The target is a HicB-like antitoxin domain-containing protein from Achromobacter, and the sequence shown may be just one domain of it. Its binding site combines a helix, an adjacent strand and nearby loops, with hydrophobic patches among many acidic side chains. The binder is a 118-residue nanobody.

Target sequence: MQTAKWDFQIAQPERDGDEWRIGYTLISPIAGVPSESIAIDERFHSAHGAIAEATRLAQIHIADLNGEAPTFERPSDSEVPFDKDQRF

Starting nanobody: EVQLVESGGGLVQPGGSLRLSCAASDYSFSSYVHGWYRQAPGKGREFVAAILSNGRTIYADSVKGRFTISRDNSKNTVYLQMNSLRAEDTAVYYCAATLFSRGVKRYWGQGTQVTVSS

Predicted complex (target, then binder):
């Protein structure tokens, strides 16, 4: 209950041509362990889609680091970034 | 290089079941988060389920209680058991493998079509 846990902050999406890039920052709960910026090696079709998927990825990441189930609870029905040529 | 090959899609009646498989190439399989996404016509790709490196699972609200993700590390294979299928589950289903390290690197399968129709 008082155990500090990893958290995250979503970066501002940045335009890259007709596409968007985004990352997030992991926020360490441990003194002396610095925050870490995480790049996502994908591009997105919209800023909104970038934010939505980066949020999902960050939530998964901190759940893995914290050893618990993620807390996101809503279906992602339309905001997942989509690359028509399946860029990976 | 991570390579993912999906199978198990098809045509099924509402209320039916399908099991999708995702065979992965020989890599550090257990170090990745594996997941399933889907894309319906006219919609963006949406999250369905994931299984974390520690074995914990995550589901989109729309599939909780109906779908089950699992994996077999000895076969480098991820599964999606889909029960109580509905028309709105019709989509191309994609397997994904995500490495959370100094950056997020995600690899995608080719997709497999699931059609739920009477």
């Amino acid at each position: 209950m008082q155990t500090a846990k990893w958290d995250f902050q979503i970066a501002q999406p940045e335009r890259d041509g007709d596409e968007w890039r985004i990352g997030y920052t992991l926020i360490s709960p441990i003194a002396g362990v610095p925050s870490e910026s995480i790049a996502i090696d994908e591009r997105f079709h919209s800023a909104h889609g970038a934010i939505a998927e980066a949020t999902r990825l960050a939530q998964i990441h901190i759940a893995d680091l914290n050893g618990e189930a993620p807390t996101f609870e809503r279906p992602s029905d339309s905001e997942v970034p989509f690359d028509k040529d399946q860029r990976f | 290089e991570v390579q993912l090959v999906e199978s198990g899609g098809g045509l099924v009646q509402p209320g039916g079941s399908l099991r999708l498989s995702c065979a992965a190439s020989d890599y550090s399989f257990s170090s990745y988060v594996h997941g399933w996404y889907r894309q319906a016509p006219g919609k963006g790709r949406e999250f369905v389920a994931a299984i974390l490196s520690n074995g914990r699972t995550i589901y989109a609200d729309s599939v909780k209680g109906r779908f089950t993700i699992s994996r077999d590390n000895s076969k480098n294979t991820v599964y999606l058991q889909m029960n109580s299928l509905r028309a709105e589950d019709t989509a191309v289903y994609y397997c994904a493998a995500t490495l959370f390290s100094r950056g997020v690197k995600r690899y995608w399968g080719q997709g497999t079509q699931v059609t739920v129709s009477s």

Numbering is sequential along each chain and follows no antibody scheme. All structures and outcomes here are computed predictions, so real binding may differ.

At the start, the binder's CDR1 and CDR2 lie against the target helix around I60 and D64. CDR3 touches that helix too, and pairs its backbone with the target's A39 and D41 along the strand edge.

## Mutant 1: I58W, Y59V, L99N

With I58W, Y59V and L99N together, the predicted interaction with the target is strengthened. In CDR2, I58 rests against the target's I60 and P70; the broader tryptophan keeps both and reaches target R56 and Q59. The pose shifts, and binder L52 also meets P70. Positions 59 and 99 make no lasting contact before or after. Tryptophan is a plausible contributor, but the edits are not tested separately. All three enter the running best.

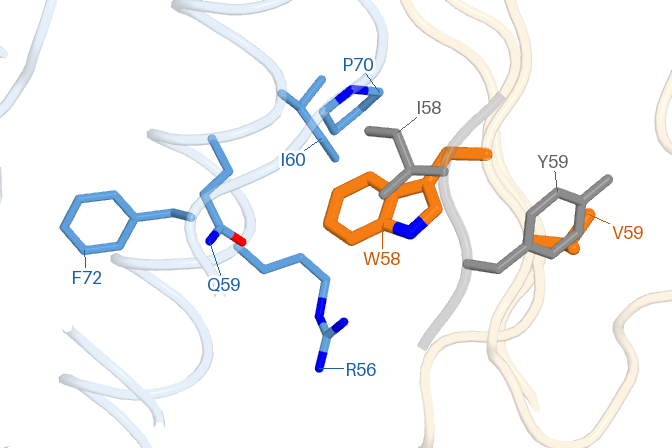
I58W and Y59V near target R56, Q59, I60, P70 and F72, with old side chains gray, new ones orange and target residues blue. The close-ups each come from a single predicted structure, whose polar contacts are dashed; the discussion ignores those that don't recur across predictions.

## Mutant 2: T98S

The predicted binding outlook for T98S is strongly negative. This CDR3 threonine only grazes the target's L57. Serine loses that touch, and binder L52 leaves target P70. Such small changes hardly explain the drop, though the missing methyl group may help support the loop. T98 stays.

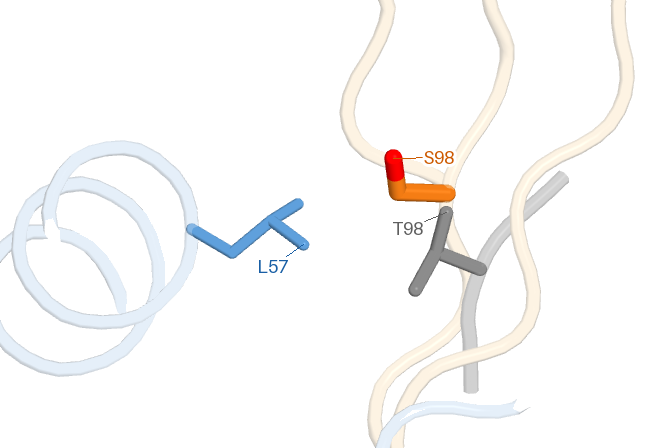
T98S beside target L57.

## Mutant 3: S53F

After S53F, the modelled interface is about as stable as before. In CDR2, serine's hydrogen bond to the target's D64 gives way to contact with the phenyl ring. As the pose shifts, binder W108 gains a hydrogen bond to target E42, while binder K105 loses its packing against D41. The changes may cancel out, and the edit is not kept.

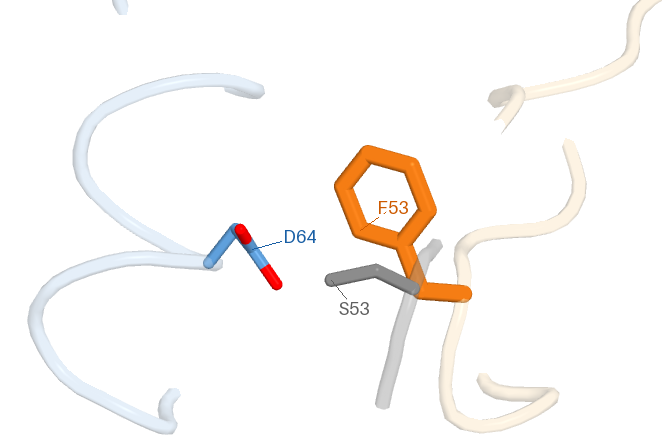
S53F beside target D64.

## Mutant 4: V33W

With V33W, predicted binding falls sharply. The CDR1 valine sits against the target's I60, whereas the tryptophan mutant yields no reliable placement on the target. The large ring probably overfills the space next to the helix. The edit is dropped.

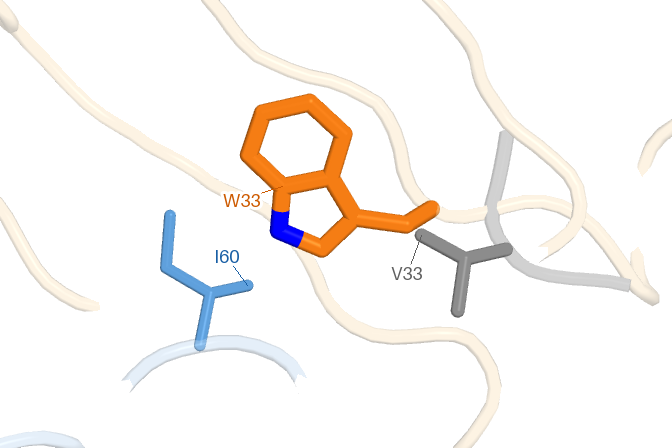
V33W beside target I60.

## Mutant 5: V104K

V104K greatly reduces predicted target engagement relative to the running best. In CDR3, V104 nestles among the target's Y24, I40 and L57 while its backbone hydrogen-bonds to A39 and D41. With lysine, the complex cannot be modelled with confidence. A long, charged side chain likely suits this hydrophobic pocket poorly, so valine remains.

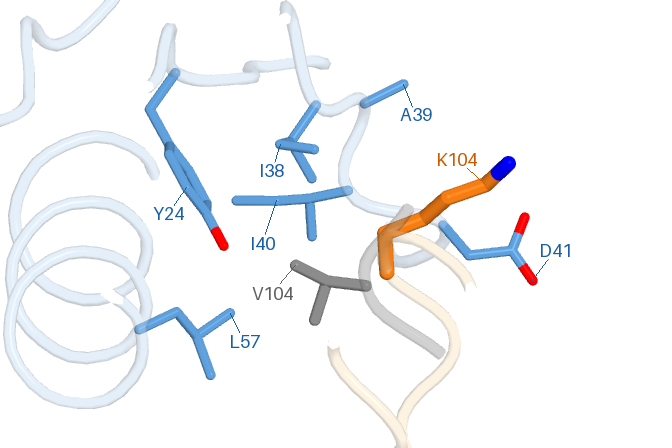
V104K among target Y24, I38, A39, I40, D41 and L57.

## Mutant 6: F100L

F100L is expected to make the binder far inferior to the running best. The CDR3 phenylalanine covers the target's I60 and H61, but leucine reaches only H61. Hydrophobicity alone seems insufficient without the ring's breadth. F100 is retained.

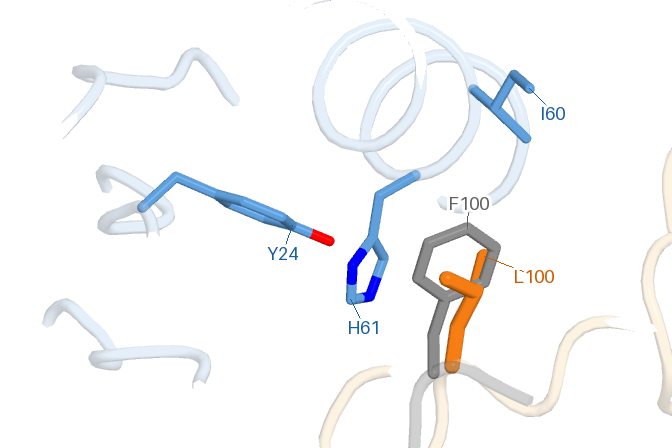
F100L near target Y24, I60 and H61, with the old binder overlaid on the new pose.

## Mutant 7: G103V

In the G103V mutant, the computed interaction is stronger. Glycine brushes the target's I38 and A39, and valine just as lightly brushes A39 and D41. The gain appears next door, where binder R102 forms a salt bridge to target E36 and a backbone hydrogen bond with A39. Meanwhile, binder Y37 loses its hydrogen bond to target E53, and W58 leaves target R56.

Valine favors extended backbones, so it may steady CDR3 along the target strand. G103V joins the running best.

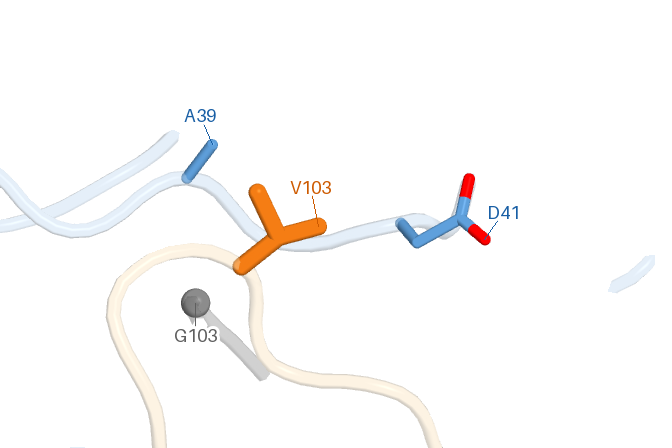
G103V near target A39 and D41, with the old binder overlaid on the new pose.

## Mutant 8: R102K

The binding outlook for R102K is predicted to be neutral. Lysine still lies against the target's E36 and keeps the backbone bond with A39, although the salt bridge disappears, as does binder Q39's contact with target F82. That salt bridge therefore looks dispensable. The running best keeps arginine.

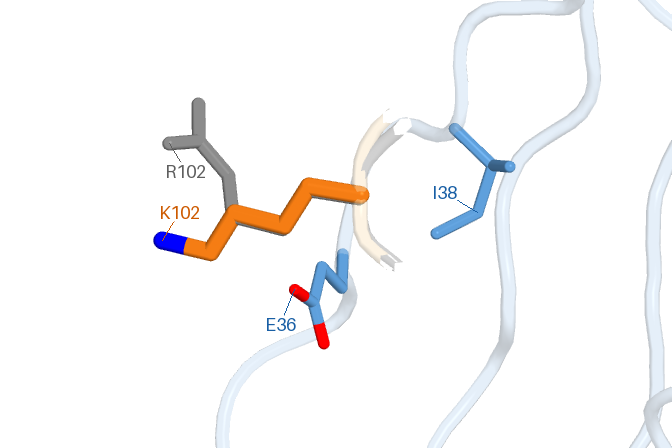
R102K near target E36 and I38.

## Mutant 9: F100A

The modelled interface after F100A is much less stable. In the running best, F100 spans the target's L57, I60 and H61; alanine merely skims H61 and D64. The pose shifts, binder Q39 and R45 leave target F82, and binder R106 loses its packing against E53. Removing the ring likely takes away a central support. The edit is discarded.

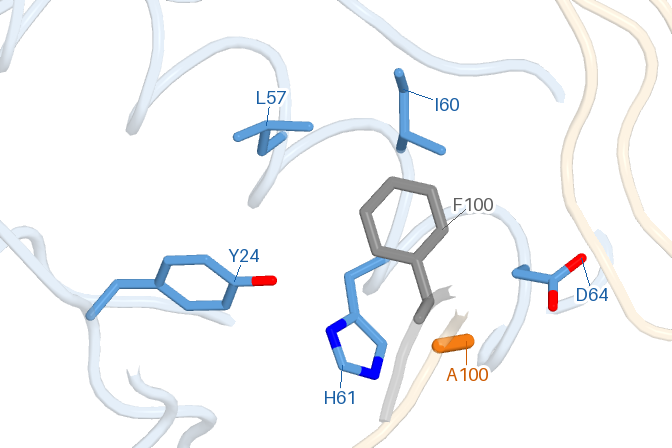
F100A near target Y24, L57, I60, H61 and D64.

## Mutant 10: N54I, F100H, S101T

With N54I, F100H and S101T, predicted binding goes down. Histidine keeps the target's I60 and H61 and adds a hydrogen bond to D64, but gives up L57. In CDR2, I54 settles against target G67, which asparagine only brushed. T101, like serine, scarcely meets target I38 and H61. Binder Q39 also leaves target F82, and R106 loses its packing against E42.

Reduced hydrophobic cover at position 100 would fit the other edits there, but the cause is not isolated. None of the three is kept.

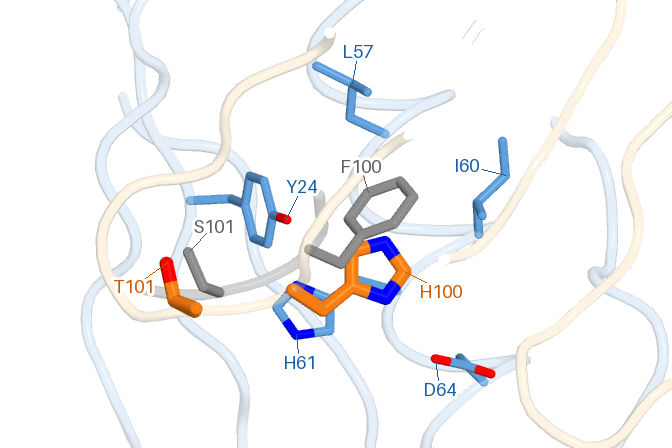
F100H and S101T near target Y24, L57, I60, H61 and D64.

## Mutant 11: R102W

Target engagement is predicted to decline with R102W. The backbone bond to the target's A39 survives, but all contact with E36 goes, and binder R45 leaves target F82. Since lysine is tolerated without a salt bridge, a flexible, positive side chain may simply fit beside E36 better than a rigid ring. Arginine stays.

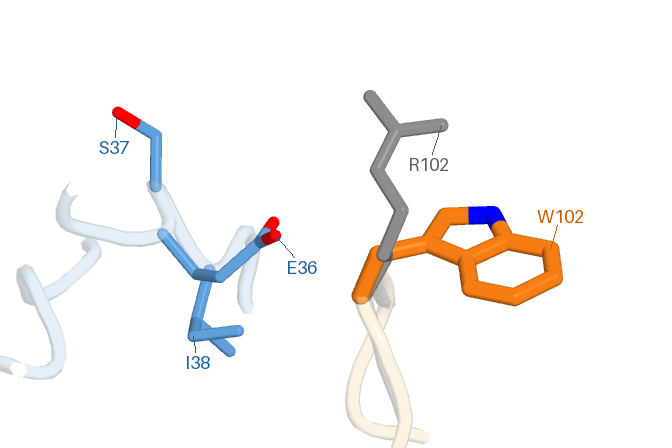
R102W near target E36, S37 and I38.

## Mutant 12: V103K

V103K leaves the binder inferior to the running best in predicted binding. Lysine leans on the target's D41, which valine only grazes, but forms no salt bridge, and binder Q39 leaves target F82. Valine's possible role in shaping the loop may matter more than the added contact. The edit is dropped.

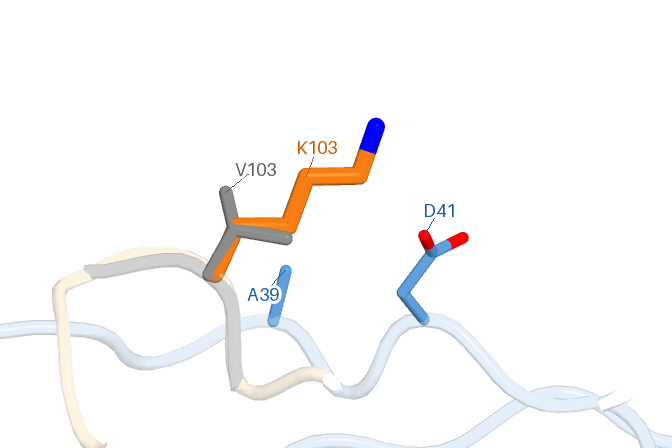
V103K beside target A39 and D41.

## Mutant 13: L52M, S53R, V103R

With L52M, S53R and V103R, the modelled interaction is preserved. In CDR2, methionine keeps leucine's contacts with the target's A63 and D64 and adds I60 and P70. R53 retains the backbone hydrogen bond to D64 and replaces serine's side-chain bond with a salt bridge, while R103 forms one with target D41. Binder W58 gains target R56 and Q59.

Against this, binder Q39 and R45 leave target F82, and R106 loses its packing against E53. The new charge pairs bring no net gain in this combination, and the running best is unchanged.

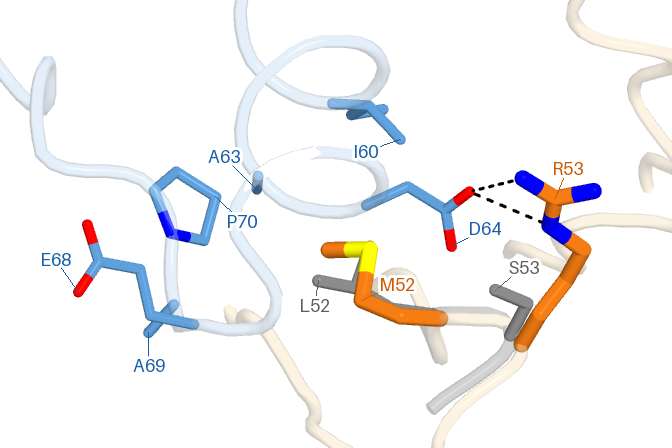
L52M and S53R near target I60, A63, D64, E68, A69 and P70.

## Mutant 14: L52Y

For L52Y, the computed binding outlook is negative. Tyrosine keeps the target's A63 and reaches I60 and P70, but abandons D64, while binder R56 loses its packing against target E68. The rigid ring may push CDR2 out of its preferred fit. Leucine remains.

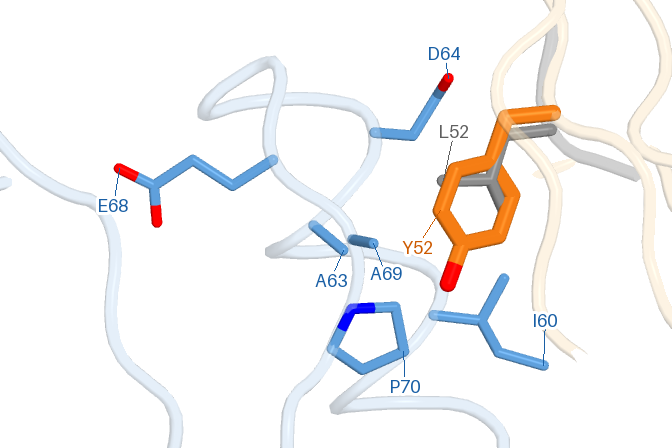
L52Y near target I60, A63, D64, E68, A69 and P70.

## Mutant 15: V103Y

V103Y gives a less stable predicted interface. Tyrosine presses against the target's A39 and D41 and hydrogen-bonds to D41, where valine hardly makes contact. These additions do not explain the decline, but they show that more contact need not make a better design. Valine is retained.

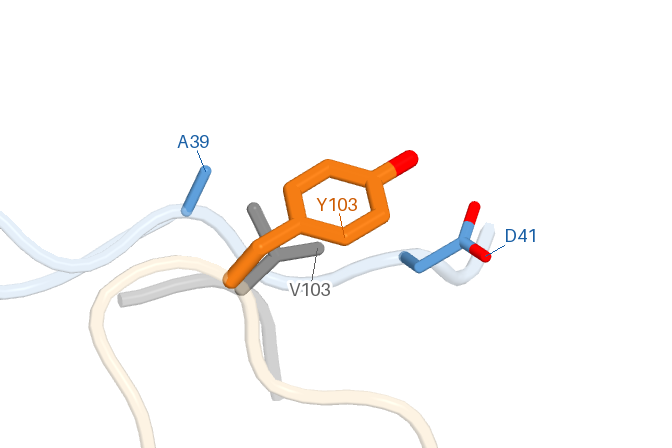
V103Y beside target A39 and D41.

## Mutant 16: V33I

With V33I, predicted binding goes up. The CDR1 side chain moves its contact from the target's I60 to D64. Binder N54 gains a hydrogen bond to the backbone of target G67, and W58 regains target R56 and Q59, although binder Q39 leaves F82. One extra methylene may help seat the neighboring CDR2 without the crowding suspected for tryptophan. V33I enters the running best.

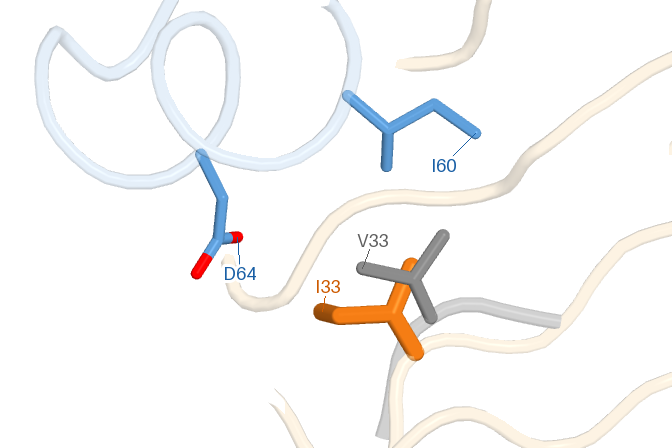
V33I near target I60 and D64.

## Mutant 17: K105T

Predicted engagement after K105T is comparable to the running best. The CDR3 lysine forms a salt bridge with the target's D41, which threonine only brushes. That charge pair apparently contributes little, perhaps because water competes for both partners. The edit is not carried forward.

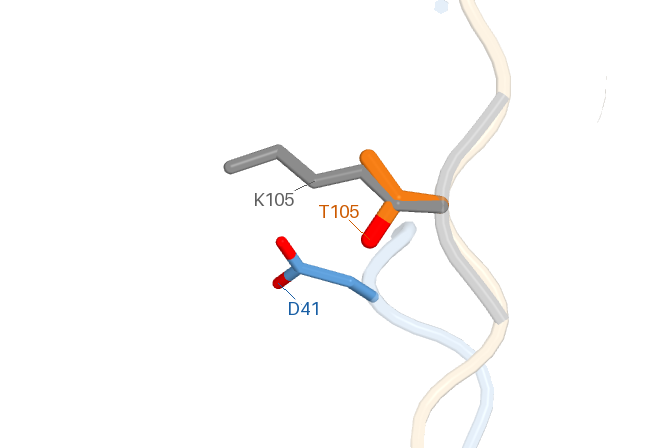
K105T beside target D41.

## The resulting design

The overall best is mutant 16, which carries V33I, I58W, Y59V, L99N and G103V. It is predicted to bind far better than the starting nanobody, with a confidently modelled interface.

Final nanobody: EVQLVESGGGLVQPGGSLRLSCAASDYSFSSYIHGWYRQAPGKGREFVAAILSNGRTWVADSVKGRFTISRDNSKNTVYLQMNSLRAEDTAVYYCAATNFSRVVKRYWGQGTQVTVSS

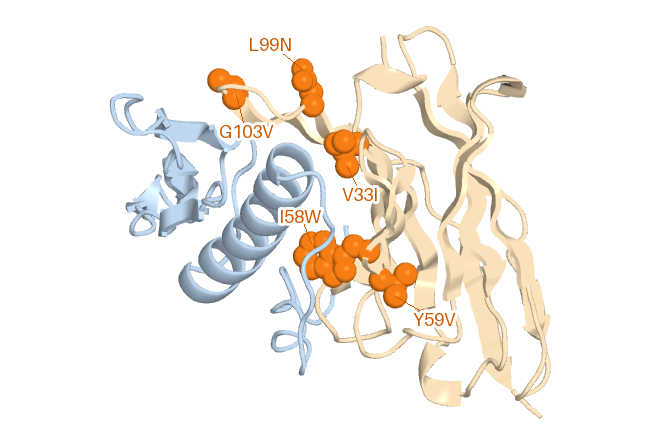
The whole final complex, with the target pale blue, the binder pale orange and side chains that differ from the start as orange spheres.

## What this target wants

The predictions favor a hydrophobic center in CDR3: phenylalanine at 100 across the target's L57, I60 and H61, and valine at 104 among Y24, I40 and L57. They also favor backbone pairing of binder positions 102 and 104 along the target's A39 to D41, with compact valine at 103 and arginine or lysine at 102.

Along the helix, the favored binder has isoleucine at 33, leucine at 52 and tryptophan at 58, the last supported only as part of a combined edit. Binder S53 hydrogen-bonds to target D64, and binder N54 and R56 to the backbone of G67. Binder R106 pairs with target E42 and E53 but is untested, whereas the salt bridges from positions 102 and 105 look optional.

The predictions argue against smaller side chains at binder positions 98 and 100, lysine at 103 or 104, and bulky aromatics at 33, 52, 102 or 103. Despite the acidic surface, they favor close fit and backbone pairing over added positive charge.